Biochemist: How does a small protein grip a surface where flexible lysine and arginine side chains mingle with aromatic rings and an exposed strand? That is the problem posed by this family 2 glycosyl transferase from Psychroserpens.

The target sequence, possibly a single domain: MRIGIIIIFHNDEKKINTNSFIKYCNKTERIEFCLVNNHSKDDTYFVLKEIKAQCNNVSVVNIKKFKADNQAIKAGARYMFNHTNFNHIGYISMSILNKTNGVLMTLLETINKNQNAIATYNAMVLSSREVKQTMFQKLFSVIDHLTQLNLENQYIESRLSGKY

The starting minibinder, 77 residues long: EYYLDERTAAIRDPDGRVLARFANVEDAREALYLLGFEPDEDVEVLGPDGPETPETQRANRERNRRRLEEYLARQRQ

Predicted complex (target, then binder):
């Protein structure tokens, strides 16, 4: 079973802990990451390339003219479809994660701990759909799947703690 | 090699044979894009072995011919 995860970044250099990201990527070889730099003006692209250099399951897609989220996800999906047969392809938008007070590094740990549950749920969703789906429509939102699995509180900062 | 015939919303092989028809041109273009049959000048890929070359892209497209046929077979089921 192989899982592809697309992550869309735009001006997110401060949301990425490079060493922690590398540690997570090297812990799970069943997941391949496609890190998409959506025309960032800060050091995001440089950070993503550093992560790729230290991980054998990471690739980087660089977008040279800003794309809407959906189009940036398609650029990542194109990489996924062209390089390996994945059983499941999911995507994460940093803009959405940031709006929900989610923490990227905690989200990655949540995915790592729940790989089988995510894959099982996605297989059920794909098999239950009544209409034919395009290749792109078969991708899943990681955040939405974690919400349906009742796991969103594992990566969202608690307001009661008041920290970070 | 494969191309979009906008008149019929179809993907054709180099001999003009219809490989697939779609409900609309946008779905056909999306499939060609996702399978790497159309270039995207605004996007560059740093794969596991470094920047992708035209040779690597050609090899990927040939492999994806079989994937396109499998995708379309599933759409008929």
């Amino acid at each position: 079973m192989r899982i592809g995860i697309i992550i869309i970044f735009h001006n997110d250099e401060k949301k990425i802990n490079t060493n922690s990201f590398i540690k997570y990527c090297n812990k799970t070889e069943r997941i391949e990451f496609c890190l998409v730099n959506n025309h960032s003006k800060d050091d995001t692209y440089f950070v993503l390339k550093e992560i790729k250099a230290q991980c054998n399951n990471v690739s980087v897609v660089n977008i040279k003219k800003f794309k809407a989220d959906n189009q940036a996800i398609k650029a990542g999906a194109r990489y996924m479809f062209n390089h390996t047969n994945f059983n499941h392809i999911g995507y994460i938008s940093m803009s959405i994660l940031n709006k929900t007070n989610g923490v990227l590094m905690t989200l990655l740990e949540t995915i790592n701990k729940n790989q089988n549950a995510i894959a099982t749920y996605n297989a059920m969703v794909l098999s239950s759909r009544e209409v034919k789906q395009t290749m792109f429509q078969k991708l899943f939102s990681v955040i939405d799947h974690l919400t349906q699995l009742n796991l969103e509180n594992q990566y969202i900062e608690s307001r009661l703690s008041g920290k970070y | 090699e494969y191309y979009l015939d906008e008149r019929t919303a179809a993907i054709r092989d180099p001999d003009g044979r219809v490989l697939a028809r779609f409900a609309n041109v946008e779905d056909a273009r999306e499939a060609l894009y996702l399978l790497g049959f159309e270039p995207d000048e605004d996007v560059e890929v740093l794969g596991p072995d470094g920047p992708e070359t035209p040779e690597t892209q050609r090899a990927n497209r040939e492999r994806n011919r079989r994937r396109l046929e499998e995708y379309l077979a599933r759409q008929r089921q």

Structural biologist: All structures and binding effects here are computed, and none is measured. In the starting model, the binder's first helix lies against target Lys74, Arg78 and Phe136. Its fourth strand pairs with the backbone of target Val60 and Asn62, and its second helix reaches target Asn82.

Biochemist: The first replacement is p.Pro48Leu, in the binder loop after that strand. The proline only grazes target Lys52, Ser59 and Tyr79.

Structural biologist: It is predicted to stabilize the complex and becomes the running best. Leu48 packs against target Glu32, Asn57, Val58, Ser59 and His83, with a backbone hydrogen bond to Tyr79. The longer nonpolar side chain probably fills space that proline cannot reach.

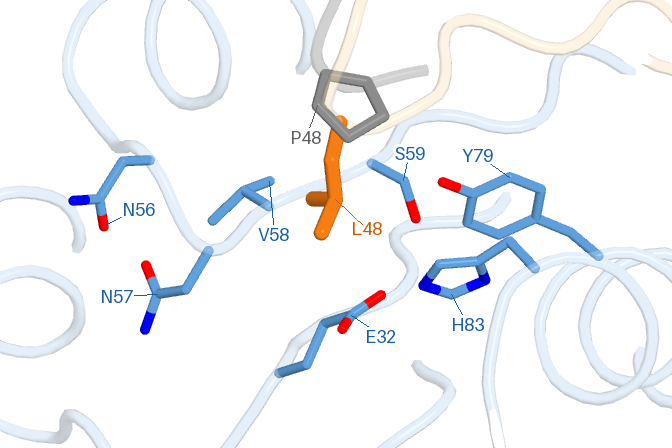
The p.Pro48Leu site near target Glu32, Val58 and His83, with the old side chain gray, the new one orange and target residues blue. The close-ups each come from a single predicted structure, whose polar contacts are dashed; a bond that most other predictions lack is treated as absent in the text.

Biochemist: What about p.Leu48Gln with p.Arg63Leu? Besides altering that leucine, this removes a second-helix arginine that hydrogen-bonds to the backbone of target Asn82.

Structural biologist: The pair comes out behind in the prediction. Gln48 makes only a backbone hydrogen bond to target Ser59, and Leu63 hardly reaches Asn82. Lost packing at 48 is a plausible cause, though two replacements are involved.

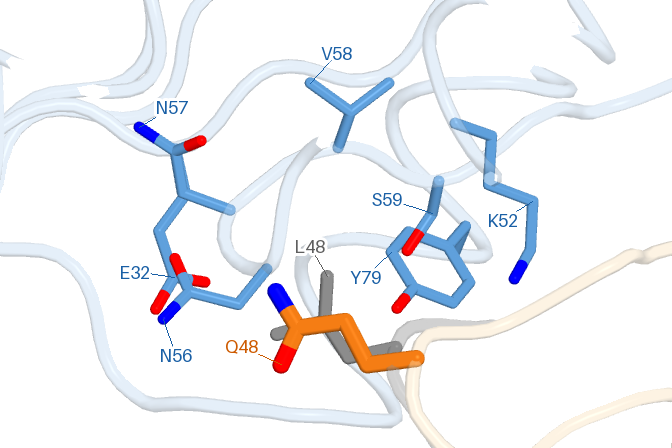
The p.Leu48Gln site with target Val58, Ser59 and Tyr79.

Biochemist: And p.Arg63Gln alone, at that same link to target Asn82?

Structural biologist: It is predicted to be neutral, so the arginine stays. Gln63 has no lasting target contact, which suggests the hydrogen bond is dispensable and points toward position 48 in the previous variant.

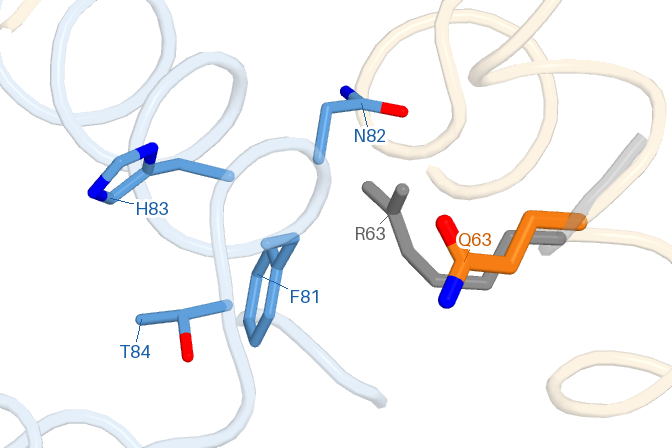
The p.Arg63Gln site with target Phe81, Asn82 and His83.

Biochemist: Next come p.Leu34Lys and p.Tyr71Phe. Leu34, in the first helix, sits among target Lys74, Ala77, Arg78, Phe81, Met135 and Phe136. Tyr71, in the second, rests on target Met135.

Structural biologist: This variant scores far below the running best. Its placement on the target is too uncertain to describe contacts. Burying a charge among nonpolar groups is the likelier culprit, but the lost tyrosine hydroxyl cannot be excluded.

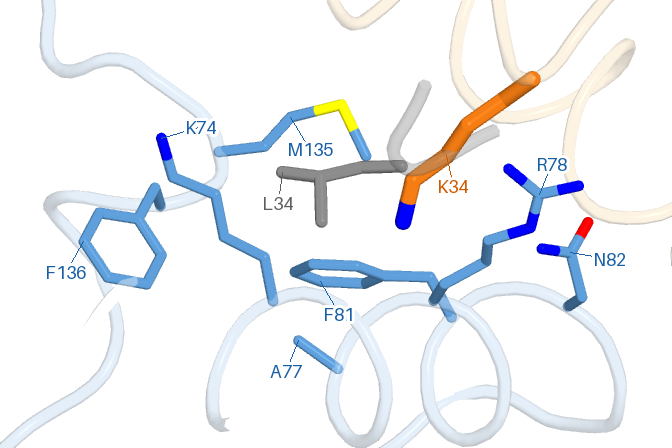
The p.Leu34Lys variant laid onto the earlier pose, with target Phe81, Met135 and Phe136.

Biochemist: How does p.Asn60Arg fare? This second-helix asparagine packs against target Asn82.

Structural biologist: It is expected to hurt. Arg60 finds no steady partner, and binder Val45 loses its packing on target Val61, although some other contacts form. A compact side chain may fit better here.

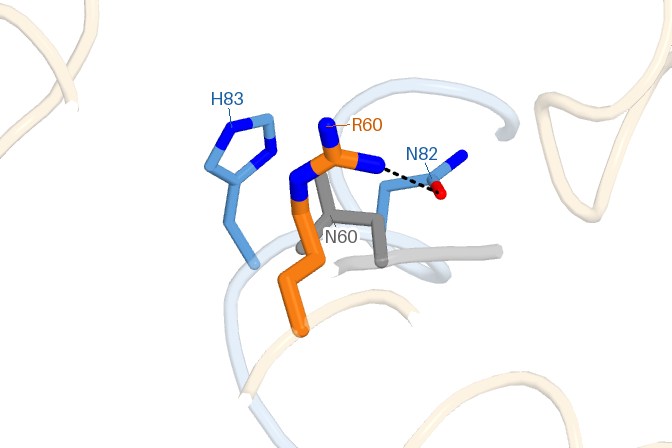
The p.Asn60Arg site with target Asn82 and His83.

Biochemist: Near the end of that helix, Arg74 lies close to the like charge of target Lys138. What does p.Arg74Thr do?

Structural biologist: The prediction hardly moves, and it is not kept. Thr74 only brushes Lys138. Any repulsion was probably weak, as is common between mobile charges in water.

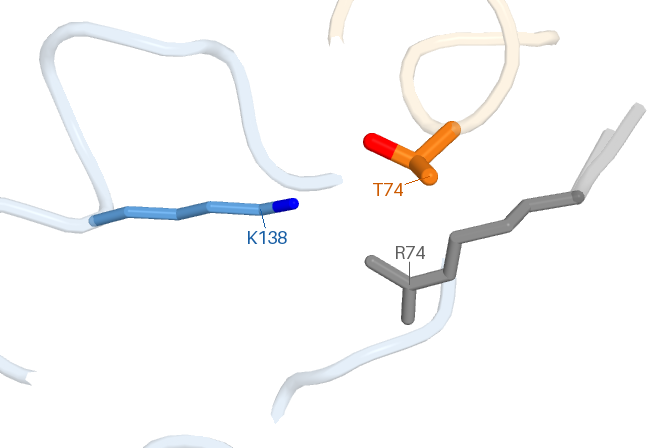
The p.Arg74Thr site with target Lys138, the old binder laid onto the new pose.

Biochemist: On the pairing strand, consider p.Leu46Val. The leucine packs against target Lys49, Lys52 and Val60, and shares backbone hydrogen bonding with Val60.

Structural biologist: It is predicted to destabilize the complex. Val46 keeps those contacts and adds target Tyr45, but binder Glu41 and Gly47 lose backbone hydrogen bonds to target Lys64 and Lys52. Perhaps the shorter side chain seats the strand differently.

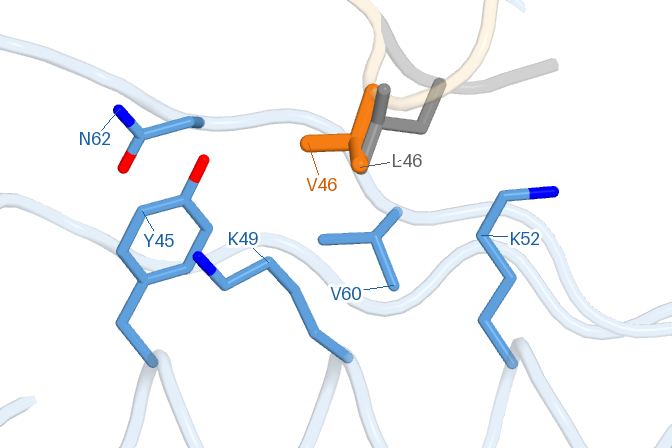
The p.Leu46Val site with target Tyr45, Lys49, Lys52 and Val60.

Biochemist: Then p.Leu34Met with p.Asp40Ser, changing the enclosed leucine and a loop aspartate that forms a salt bridge with target Lys67?

Structural biologist: Together they are predicted to be deleterious. Met34 still packs against target Ala77, Arg78 and Met135, but no longer Lys74, Phe81 or Phe136. Ser40 cannot make the salt bridge. Either loss could account for the result.

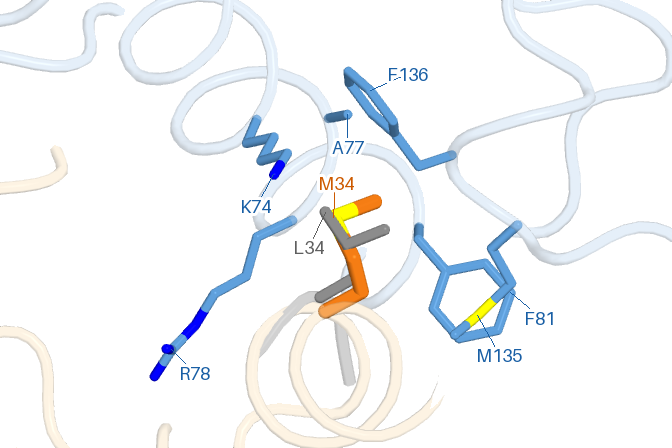
The p.Leu34Met site with target Ala77, Arg78, Met135 and Phe136.

Biochemist: In the same loop, Glu41 hydrogen-bonds to target Lys64 through its backbone. What of p.Glu41Tyr?

Structural biologist: It scores level with the running best and is left aside. Tyr41 makes only glancing contact with Lys64. Neither side chain seems to contribute much.

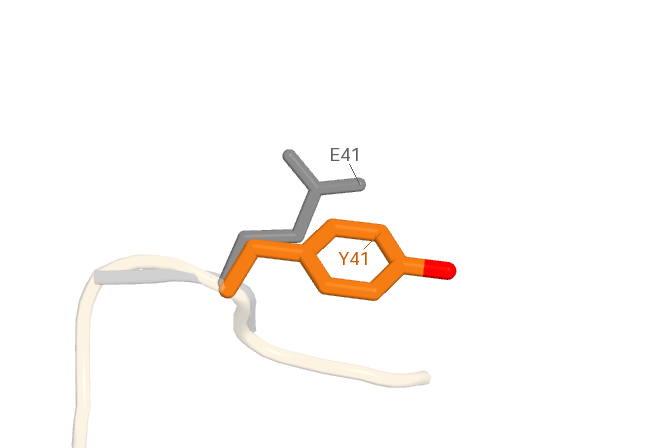
The p.Glu41Tyr site, with no target residue close enough to draw.

Biochemist: What about p.Leu48Ile, where leucine nestles between target Glu32, Val58 and His83?

Structural biologist: No real change is expected, so leucine remains. Ile48 reproduces the same contacts, including the backbone hydrogen bond to target Tyr79. The site apparently accepts either branching pattern in an aliphatic side chain of this size.

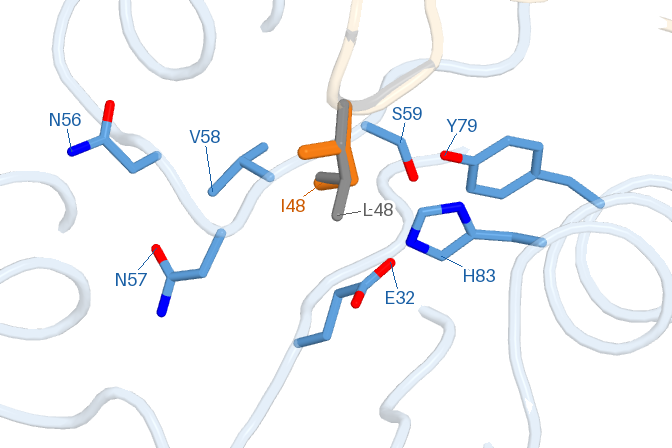
The p.Leu48Ile site with target Glu32, Val58, Tyr79 and His83.

Biochemist: Back at the binder arginine near target Lys138, how does p.Arg74Met do?

Structural biologist: It is predicted to be neutral and is not adopted. Met74 makes a backbone hydrogen bond to target Lys132, and binder Tyr71 adds packing on target Thr134. With threonine also tolerated, this position looks permissive.

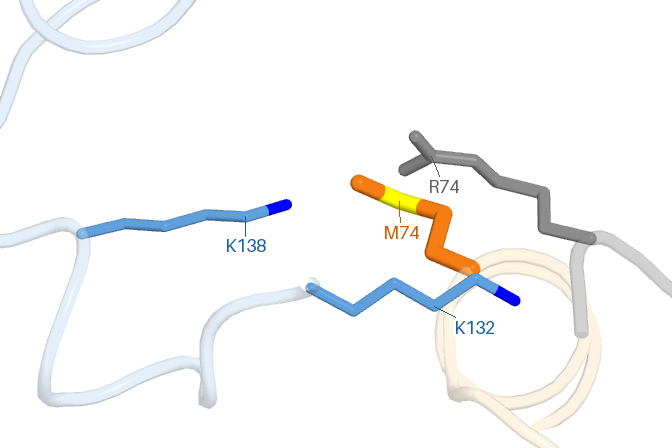
The p.Arg74Met site with target Lys132 and Lys138, the old binder laid onto the new pose.

Biochemist: Now p.Leu46Ile with p.Tyr71Glu. The leucine lies against target Lys49, Lys52 and Val60, and the tyrosine against Met135.

Structural biologist: This pair comes out ahead in the prediction, and both enter the running best. Ile46 keeps the backbone pairing and packs on both lysines, though no longer on Val60. Glu71 forms a salt bridge with target Lys138. Isoleucine suits strands and an acid suits a nearby lysine, so either might supply the gain.

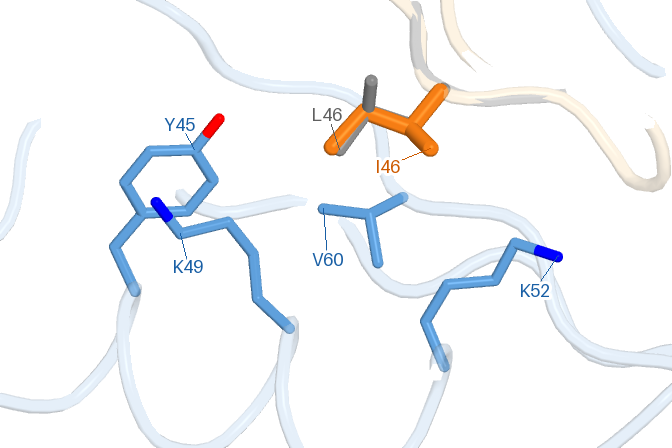
The p.Leu46Ile site with target Lys49, Lys52 and Val60.

Biochemist: What happens with p.Leu34Arg alone, at the leucine surrounded by target Phe81, Met135 and Phe136?

Structural biologist: It is predicted to destabilize the complex severely. Arg34 retains only packing on Met135 and a backbone hydrogen bond to target Asn82, while binder Glu30 loses its salt bridge to target Lys74. A cation probably fits poorly in a nonpolar pocket flanked by positive charges, consistent with the lysine variant.

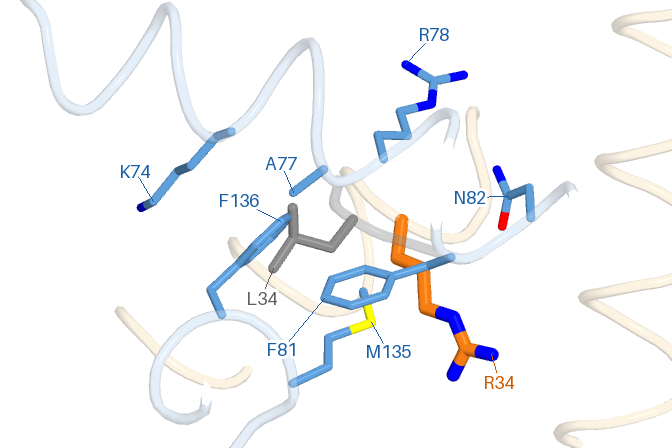
The p.Leu34Arg site with target Lys74, Arg78, Phe81 and Phe136.

Biochemist: Its neighbor in the binder, Tyr33, packs against target Lys74, Ala75 and Arg78. And p.Tyr33Gln?

Structural biologist: That is expected to hurt badly. Gln33 offers just a hydrogen bond to Lys74, and binder Leu34 loses contact with target Ala77, Arg78 and Asn82. The broad ring likely covers the hydrocarbon stems of the basic residues and helps seat the helix.

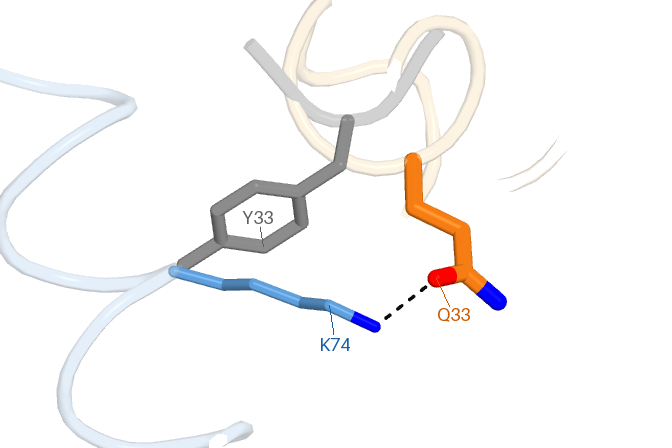
The p.Tyr33Gln site with target Lys74, the old binder laid onto the new pose.

Biochemist: What about p.Leu4Val, in the binder's first strand, where leucine has no regular contact with the target?

Structural biologist: It is predicted to be beneficial and joins the running best. Val4 has no regular contact either, so the interface does not explain this. Valine's preference for strands might steady the binder's own fold.

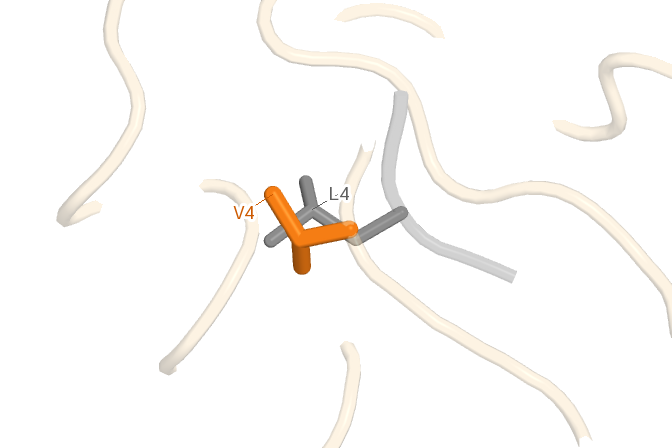
The p.Leu4Val site, with no target residue within drawing range.

Biochemist: Binder Glu52, in a loop, packs against target Tyr79. How does p.Glu52Met compare?

Structural biologist: It falls far behind in the prediction. Met52 does not settle against the target. One lost contact hardly explains so large an effect, and the glutamate may also help shape its loop.

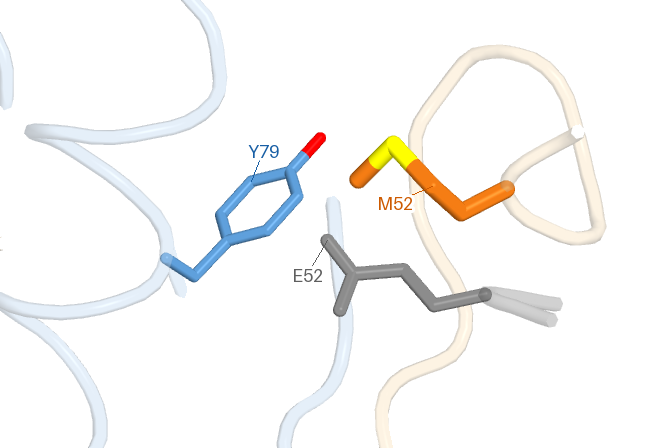
The p.Glu52Met site with target Tyr79.

Biochemist: Take p.Glu38Pro with p.Leu48Phe. The loop glutamate's backbone hydrogen-bonds to target Arg78, and the leucine packs against target Glu32, Asn57, Val58 and His83.

Structural biologist: The variant scores well below the running best. Pro38 keeps the hydrogen bond, and Phe48 even adds packing on target Ser59 and Tyr79, but binder Leu34 loses target Lys74. A bulky ring or a stiffened loop could be shifting the binder, and the two cannot be separated here.

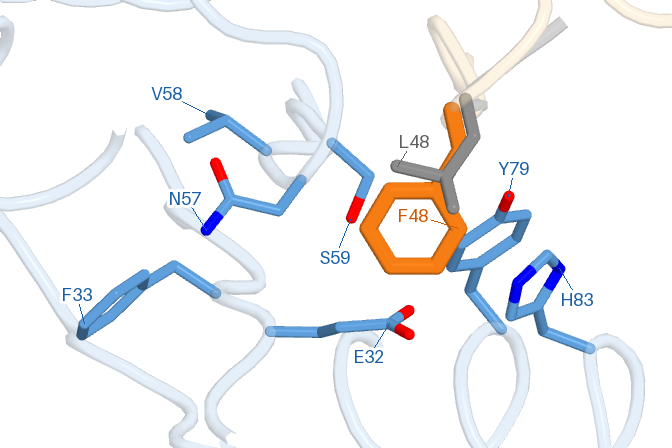
The p.Leu48Phe site with target Glu32, Val58, Tyr79 and His83.

Biochemist: And p.Leu48Glu alone, at that same leucine beside target Glu32 and Val58?

Structural biologist: It is predicted to be strongly deleterious. Glu48 holds no steady contact, and binder Tyr33 and Val45 lose packing on target Ala75 and Val61. A carboxylate would be costly to bury and is probably repelled by Glu32.

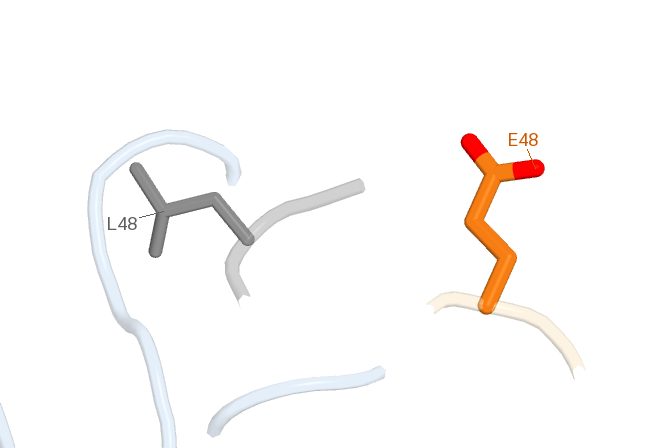
The p.Leu48Glu site, the old binder laid onto the new pose, with no target residue near enough to draw.

Biochemist: Which design is best overall?

Structural biologist: The one carrying p.Leu4Val, p.Leu46Ile, p.Pro48Leu and p.Tyr71Glu. It is predicted to bind far better than the start, with a confidently modelled interface, although the Glu71 salt bridge is not among its final contacts.

Its sequence: EYYVDERTAAIRDPDGRVLARFANVEDAREALYLLGFEPDEDVEVIGLDGPETPETQRANRERNRRRLEEELARQRQ

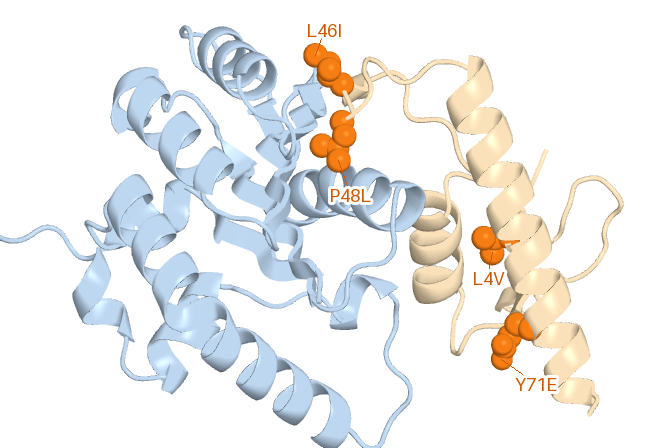
The final complex, with the target pale blue, the binder pale orange and the side chains that differ from the start as orange spheres.

Biochemist: So what does this target want from a binder?

Structural biologist: The predictions favor two nonpolar anchoring regions with a paired strand between them. In the binder's first helix, they prefer aromatic Tyr33 against target Lys74 and Arg78, and Leu34 in the pocket lined by target Phe81, Met135 and Phe136. At binder position 48, they prefer leucine or isoleucine beside target Val58 and His83. The strand does well with leucine or isoleucine at 46, and less well with valine.

Around these anchors, the favored design keeps binder Asn60 and Glu52, along with the salt bridges from binder Glu30 and Asp40 to target Lys74 and Lys67, although neither bridge is tested alone. Binder positions 41, 63 and 74 appear more forgiving. The predictions argue most strongly against a positive charge at 34, an acid at 48, methionine at 52, and trading the ring at 33 for a polar amide.